Editing a minibinder against B9 domain-containing protein 2

The target is B9 domain-containing protein 2 isoform X1, from Acalyptratae.

Target sequence, possibly a single domain of the protein: MADFHIIGQIIKAVHFAEPHLYCKWSLQSGNAWRLVQGEVKGESHVAAHRLQNCADFVQTLDIHLSAGSVQGWPRLLVEVYAIDVLKQSWPVGYGFLHIPSTPGTHRMDISTWKVAPNGLWQSLRELFGGGGAALSKNDIIYSGVERYKLQTLSSGKVIVELNLIFRKFDEYGVEFK

Starting binder sequence: DEELEENRMAIAFFEGIVEKYPNSELAIYVYFILLTLSHFLKRRYGKEDPELGEELEENIRRYKEMLKEALNQ

Predicted complex (target, then binder):
């Protein structure tokens, strides 16, 4: 049974247009991974944009997992929400990252994505020749979804810093040097 | 109206993709699309059509669950 510690922060959001943001986060992992201590989900405080076009969350992560297998390796999902003066909120970006498999300090950018709803159906019809008849093969579907990614709006990024500690992963043939 | 119908067609298309390929990494991005579109429609049409708003809210909950399952693979 291996141990994995994630100690770090969801630091800030950058390049979002909305003035008040918060971040929901969750750590997703397979069935062989169990929470030993800490939280696997949370929500930051609302942060306002500063002069540097960023919203500082400073959301601390302090998570201890136990792993029975290297299958279902942890991933961090982030959901960036905007909020208005009426306390209504809506998502302005989704992203995830694969938690690194090397120990030590990692500073990472999570690219977030949203969809421009105008013209979306027209663009899909062009990709598939105006009908669904060409959607019978995996290669065609993967090609269509990849082209779709090129047409989505890239929204801002979420900056994270993770300090990773692994114990007893050598039992699964994983060595850290 | 045209905007609502176009986006409902897009939702149906992407639902078809994740139904056929639920365990691929591409499903994660498709759920991002489904969530974004559903939130957009709920925010834009949900106040004037409460039944549609409730339908979209239930779909958002369902897509979030499916997204979490896709990320747990």

All the structures and changes in binding described here come from computation, not measurement.

Problem: The binder's Leu71, in helix 3, rests against the target's Gln28, Arg75, Leu77 and Phe96. What would you expect from L71S?

Solution: Expect much weaker binding, so the starting design stays. The variant cannot be placed reliably on the target. Serine is probably too small and polar to cover this largely greasy patch.

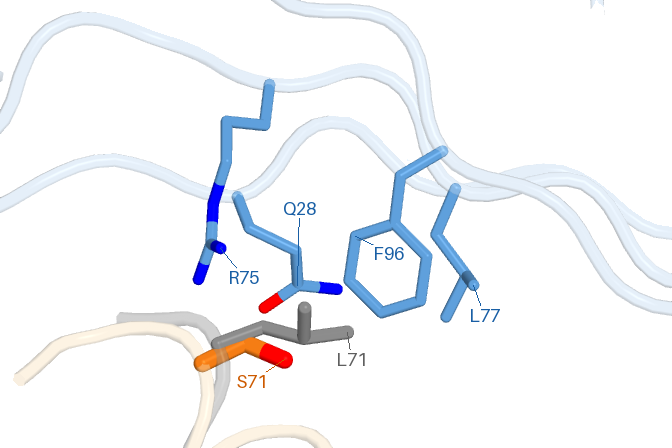
L71S beside target Gln28, Arg75, Leu77 and Phe96, with the old side chain gray, the new one orange and target residues blue. Each close-up shows one of several predicted models, with close polar atoms joined by dashes; the text follows the consensus of the predictions, so the two can differ.

Problem: The binder's Phe14 touches target Leu124, its Phe32 lies over target Leu77, Tyr94, Gly95 and Phe96, and its Lys68 meets target Gln28. If it acquires F14V, F32L and K68Q, which way would binding move?

Solution: Downward, the prediction says, and the edits are dropped. Val14 and Gln68 keep the same partners, but Leu32 reaches only target Tyr94 and Trp113, and binder Glu25 and Leu71 also lose target Phe96. Uncovering that ring may be the cost, though no edit is tested alone.

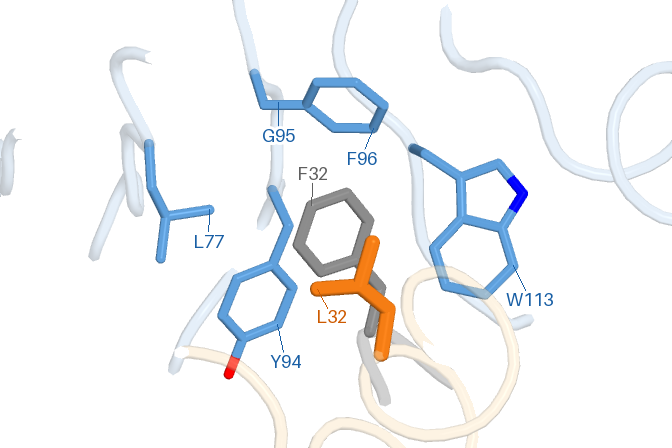
F32L with target Leu77, Tyr94, Gly95, Phe96 and Trp113.

Problem: The binder's Arg43, in helix 2, lies against target Trp90. Does the R43F variant improve binding?

Solution: No, it is a large predicted regression, and Arg43 stays. No dependable bound arrangement emerges. A flexible, positively charged side chain may suit the tryptophan's surroundings in a way that a rigid hydrophobic ring cannot.

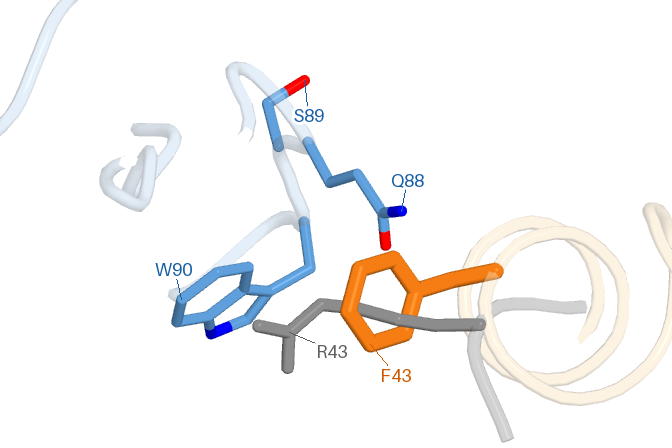
R43F with target Gln88, Ser89 and Trp90.

Problem: The binder's Lys64, in helix 3, forms a salt bridge with target Glu79 and a hydrogen bond with Tyr81, and sits near the target's Lys24. Is binding worse or better with K64D?

Solution: Better, as modelled, and K64D is carried forward. Asp64 gives up both bonds and lies near the similarly charged Glu79, so the contacts do not readily explain the gain. Relief of repulsion from target Lys24 may contribute.

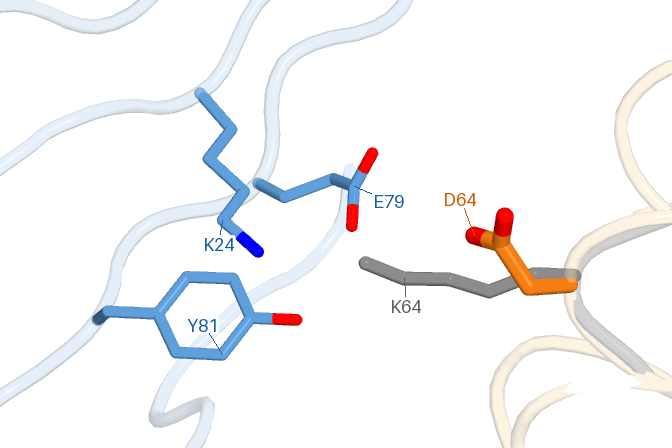
K64D with target Lys24, Glu79 and Tyr81.

Problem: The binder's Ile28 touches target Phe96, its Phe40 touches target Pro117, and its Leu71 meets target Gln28, Leu77 and Phe96. What would you expect if I28Y, F40V and L71Q were applied?

Solution: Expect far weaker binding; none is kept. The complex is too uncertain for its contacts to be read. A polar residue at 71 echoes L71S, but either of the other edits could share the blame.

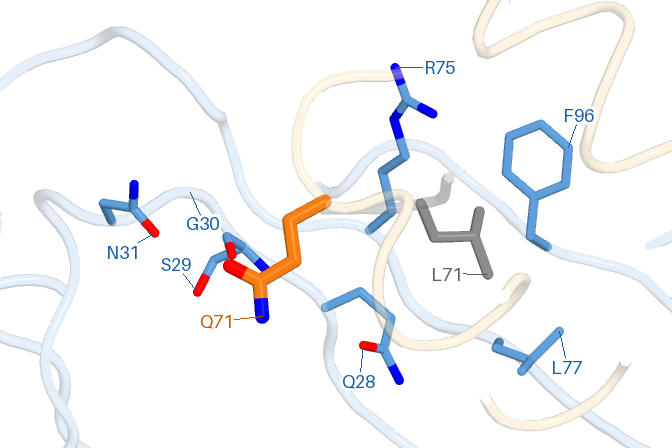
L71Q, laid onto the earlier design's pose, with target Gln28, Arg75, Leu77 and Phe96.

Problem: In binder helix 1, Glu6 and Met9 both touch target Trp121, while Gly16 has no lasting partner. If the best design so far acquires E6D, M9K and G16K, where would binding go?

Solution: Upward, by prediction, and all three are kept. Asp6 hydrogen-bonds to the backbone of target Leu120 and Trp121, Lys9 still touches Trp121, and Lys16 reaches target Leu135. A short carboxylate suits the exposed backbone amides at the start of a helix, so Asp6 may cap this one, although its share of the gain is not isolated.

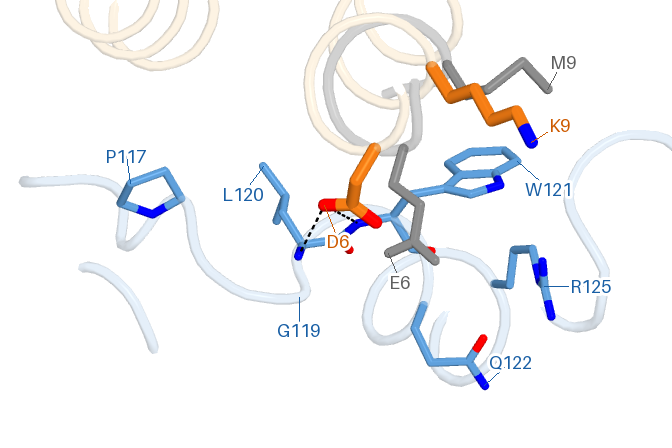
E6D and M9K with target Gly119, Leu120 and Trp121.

Problem: The binder's Thr36, in helix 2, touches target Val115, and its Leu71 sits among target Gln28, Arg75, Leu77 and Phe96. Is the variant with T36Q and L71M an improvement?

Solution: Yes, a predicted improvement, and it becomes the best design so far. Gln36 adds contact with target Tyr94 and Lys114 and hydrogen-bonds to the backbone of Trp113 and Val115. Met71 keeps leucine's partners, and its backbone bonds to target Arg75. Glutamine's longer polar reach plausibly helps, but either edit could contribute.

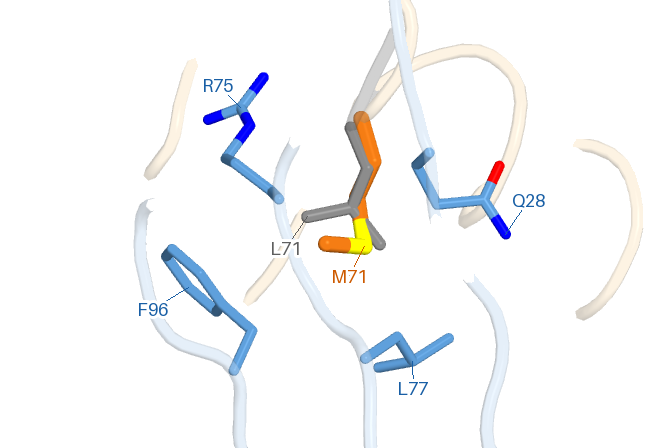
L71M with target Gln28, Arg75, Leu77 and Phe96.

Problem: The binder's Ile33 touches target Val115 and Tyr148, its Arg43 now pairs with target Asp84 while lying on Trp90, and its Ala70 grazes target Arg75. Is binding worse or better with I33F, R43I and A70R?

Solution: Much worse, as computed, and the variant is discarded. Phe33 additionally meets target Leu120 and Leu124, Ile43 touches target Gln88 and Trp90 without the salt bridge, and Arg70 remains peripheral. Binder Asp6 loses its backbone bonds. Crowding at 33 and the missing charge at 43 are both plausible causes.

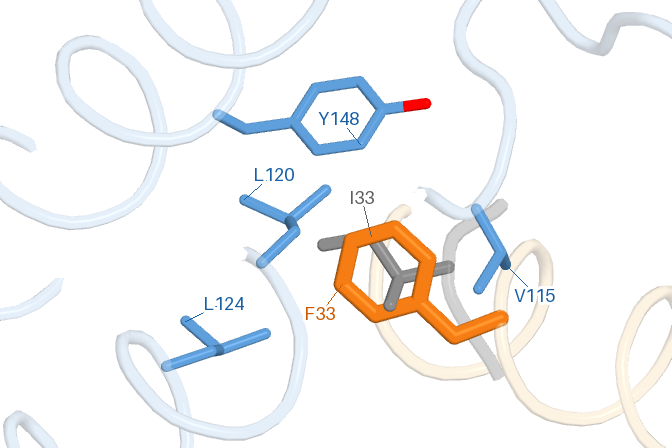
I33F with target Val115, Leu120, Leu124 and Tyr148.

Problem: The binder's Leu35, in helix 2, leans on target Tyr94. What would you expect from L35V?

Solution: Expect weaker binding, so Leu35 stays. Val35 only brushes target Tyr81, Pro91 and Tyr94, and helix 2 loses other contacts, including the bond from Glu25 to target His98. Valine is probably too short to fill the space, and its branching is less favorable in a helix.

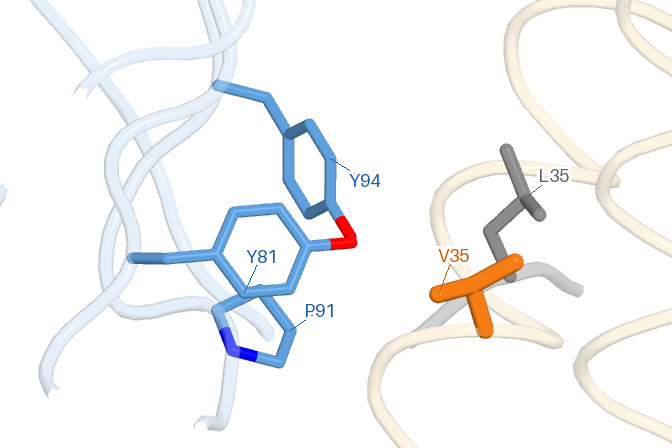
L35V with target Tyr81, Pro91 and Tyr94.

Problem: The binder's Tyr29 nestles among target Trp113, Val145, Tyr148 and Lys149, hydrogen-bonding to Thr152 and nearby backbone. Its Phe32 covers target Leu77, Tyr94, Gly95, Phe96 and Trp113. With Y29L and F32W, which way would binding move?

Solution: Sharply downward in the prediction, so both are rejected. The binder shifts: Leu29 touches target Trp113 and Ile141 without hydrogen bonds, and Trp32 leaves target Leu77 and Phe96 for Glu79, Pro91 and Gly93. The original aromatic pair seems to fit more closely, though the two effects cannot be separated.

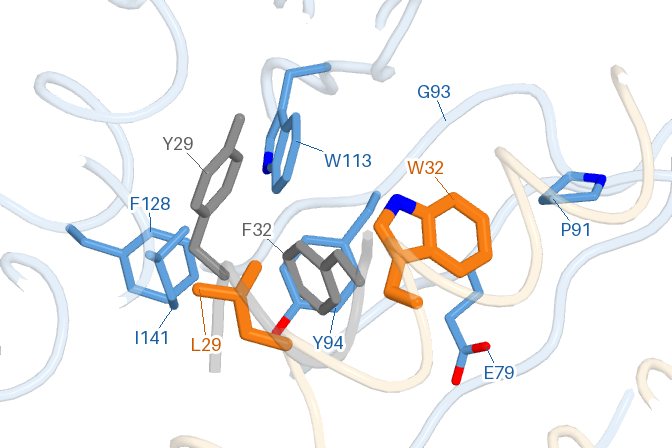
F32W and Y29L with target Glu79, Pro91, Tyr94, Trp113 and Ile141.

Problem: The binder's loop residue Tyr21 bonds to target Asn138 and touches Ile141, while its Leu67 and Lys68 meet target Leu77 and Gln28, respectively. Do Y21S, L67V and K68R improve binding?

Solution: No, the model gives a regression, and they are dropped. Ser21 bonds to target Tyr142 instead, Val67 scarcely reaches Leu77, and Arg68 stays on Gln28. The two smaller side chains may surrender more packing than the new bond repays.

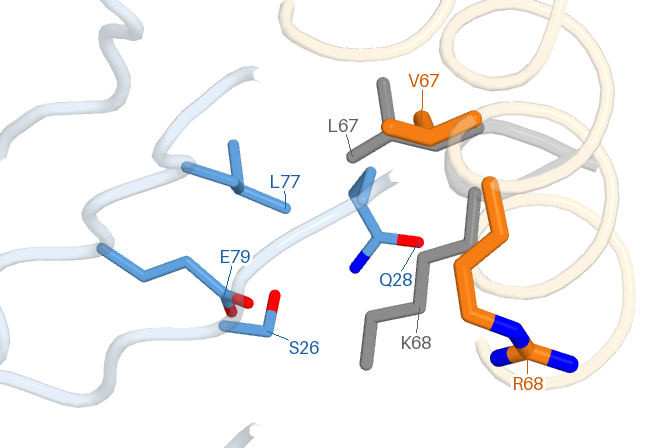
K68R and L67V with target Ser26, Gln28, Leu77 and Glu79.

Problem: The binder's Ala10 sits against target Leu120, and its Asp64 lies near target Glu79. Is binding worse or better with A10M and D64Y?

Solution: Far worse, by prediction, and neither is kept. Tyr64 hydrogen-bonds to Glu79, and Met10 touches target Trp121, Leu124 and Arg125, but binder Asp6 loses its hold on target Leu120 and Trp121. Extra bulk at 10 may pry helix 1 away, though removing aspartate at 64 could also matter.

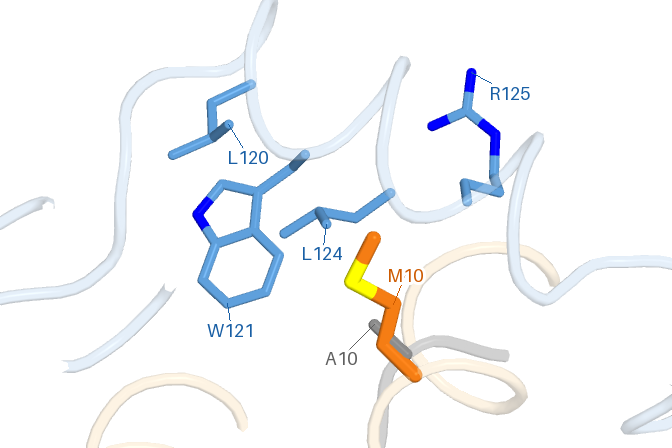
A10M with target Leu120, Trp121, Leu124 and Arg125.

Problem: The binder's Lys9 touches target Trp121, its Ile33 meets target Val115 and Tyr148, and its Met71 covers target Gln28, Arg75, Leu77 and Phe96. What would you expect from K9M, I33A and M71L?

Solution: Expect roughly unchanged binding; the best design so far stands. Met9 keeps Trp121, Ala33 retains only Tyr148, and Leu71 holds all but Arg75. Unless opposing effects cancel, position 33 tolerates a small residue, and leucine serves about as well as methionine at 71.

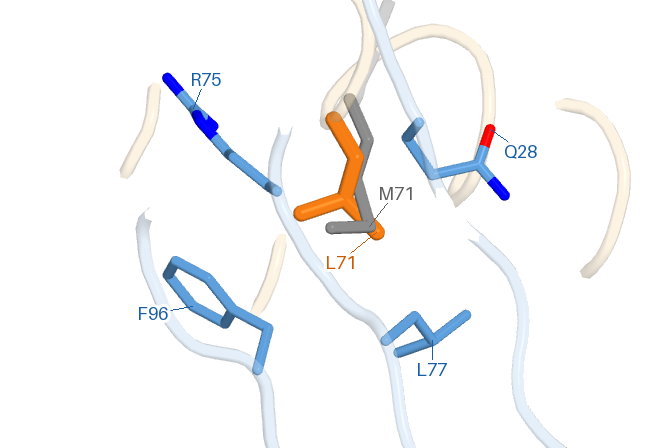
M71L with target Gln28, Arg75, Leu77 and Phe96.

Problem: The binder's Tyr21 engages target Asn138 and Ile141, its Lys68 touches target Gln28, and its Met71 occupies the patch around target Leu77. If it acquires Y21F, K68L and M71W, where would binding go?

Solution: Steeply downward, as modelled, and the variant is set aside. Phe21 finds no lasting partner, and Leu68 only skims target Ser26 and Lys41. Trp71 keeps the patch and bonds to Ser26, but the binder moves, and its Asp6 and Ala10 lose their contacts with target Leu120. The bulky ring may force that shift, and the missing hydroxyl at 21 may add to the cost.

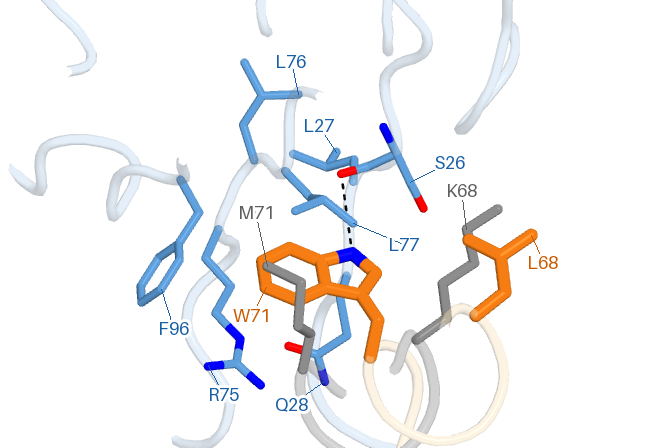
M71W and K68L with target Ser26, Gln28, Arg75, Leu77 and Phe96.

Problem: The binder's Arg43 engages target Asp84 and Trp90, and its Met71 contacts target Gln28, Arg75, Leu77 and Phe96. Does the variant with R43F and M71N represent an improvement?

Solution: No, it is a severe predicted regression, with no trustworthy placement on the target, and it is dropped. R43F was already damaging alone, and asparagine probably shares serine's shortcomings at 71.

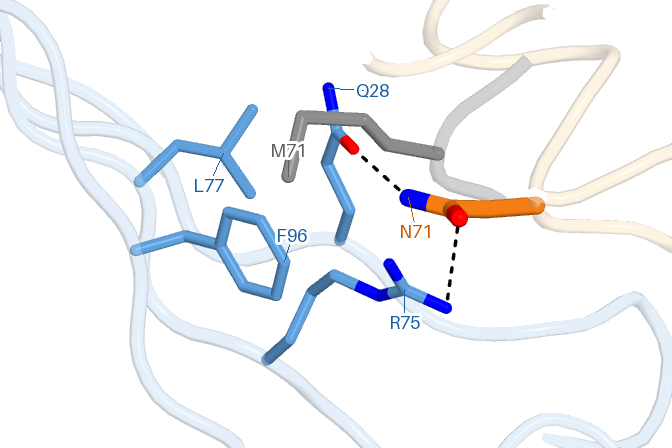
M71N with target Gln28, Arg75, Leu77 and Phe96.

Problem: The binder's Phe13 lies among target Trp121, Phe128 and Leu135. Its Gln36 bonds to the backbone of target Trp113 and Val115, and its Asn72 to that of target Ser29. Is binding worse or better with F13I, Q36I and N72S?

Solution: Worse, according to the prediction, so none is adopted. Ile13 has no stable contact, Ile36 touches target Tyr94 and Lys114 without hydrogen bonds, and Ser72 merely grazes target Gln28, Ser29 and Gly30. Lost aromatic packing and lost backbone bonds could each be responsible.

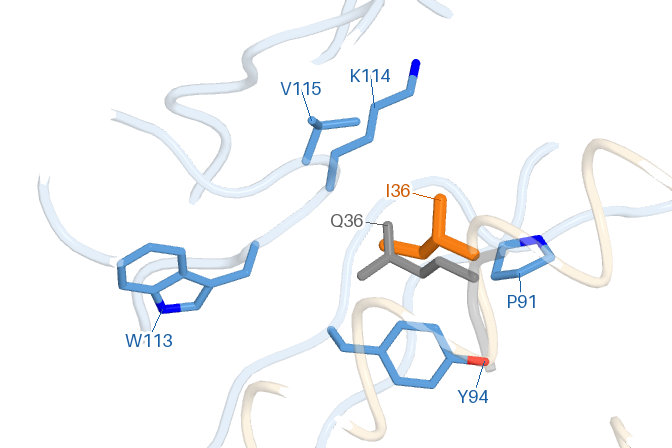
Q36I with target Tyr94, Trp113, Lys114 and Val115.

Problem: The binder's Lys9, in helix 1, lies along target Trp121. What would you expect if K9L were applied?

Solution: Expect about the same binding, and Lys9 stays. Leu9 touches Trp121 just as lysine and methionine do, suggesting that this contact relies on a stretch of hydrocarbon and has little need of charge.

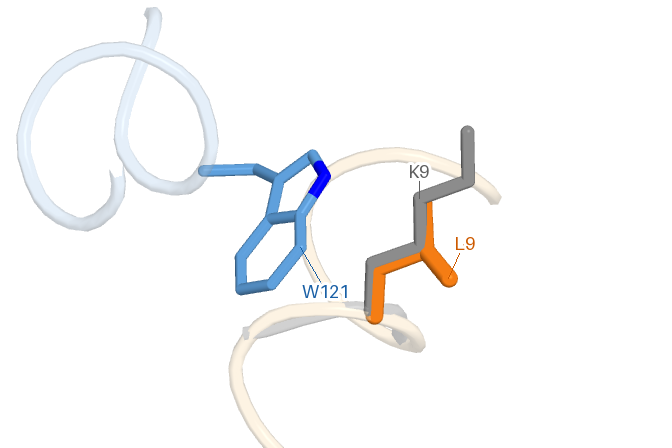
K9L with target Trp121.

Problem: The binder's Tyr29 lies between target Trp113 and the segment from Val145 to Thr152, to which it hydrogen-bonds, and its Arg43 engages target Asp84 and Trp90. With Y29R and R43H, which way would binding move?

Solution: Far downward, as computed, and both are rejected. Arg29 keeps Val145 and gains a salt bridge with target Glu146, but sits near the target's positive Lys149, while His43 makes no persistent contact. The new charge pair apparently cannot replace what the two original residues supply.

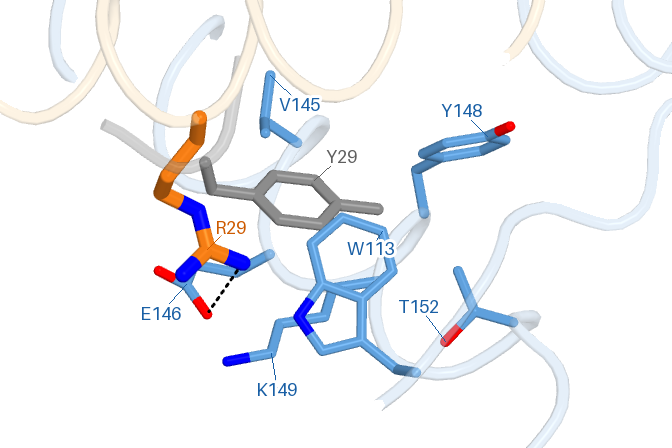
Y29R with target Trp113, Val145, Glu146, Tyr148, Lys149 and Thr152.

The best design overall carries E6D, M9K, G16K, T36Q, K64D and L71M. It is predicted to bind far better than the starting design, and its interface is modelled with confidence.

Final sequence: DEELEDNRKAIAFFEKIVEKYPNSELAIYVYFILLQLSHFLKRRYGKEDPELGEELEENIRRYDEMLKEAMNQ

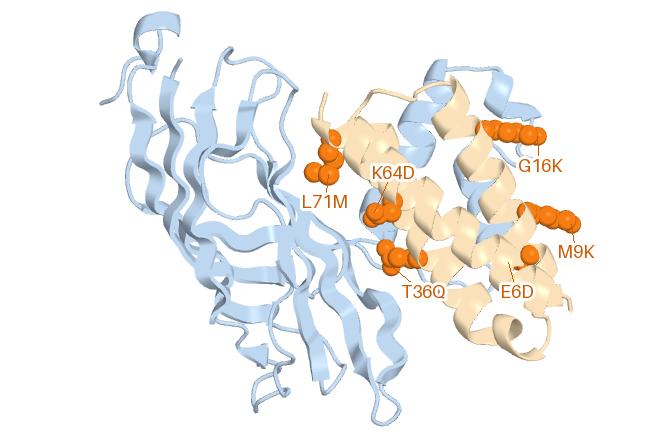
The whole final complex, with the target pale blue, the binder pale orange and side chains that differ from the start as orange spheres.

The predictions favor a binder that covers the target's hydrophobic strand residues Leu77, Tyr94 and Phe96. Single edits support leucine at binder position 35 and a substantial nonpolar residue at 71, where leucine and methionine both appear to serve. They also support arginine at 43, beside target Trp90 and Asp84, and aspartate over lysine at 64.

Less directly, combined edits favor the binder's aromatic Phe13, Tyr21, Tyr29 and Phe32, along with Asp6 and Gln36, whose polar tips reach the target's backbone. Binder position 9 accepts lysine, methionine or leucine. The changes to avoid are polar residues at 71, replacing Arg43, shortening Leu35 and, more tentatively, adding bulk at 10, 33 or 71, where new local contacts come with the loss of Asp6's backbone bonds and much weaker predicted binding.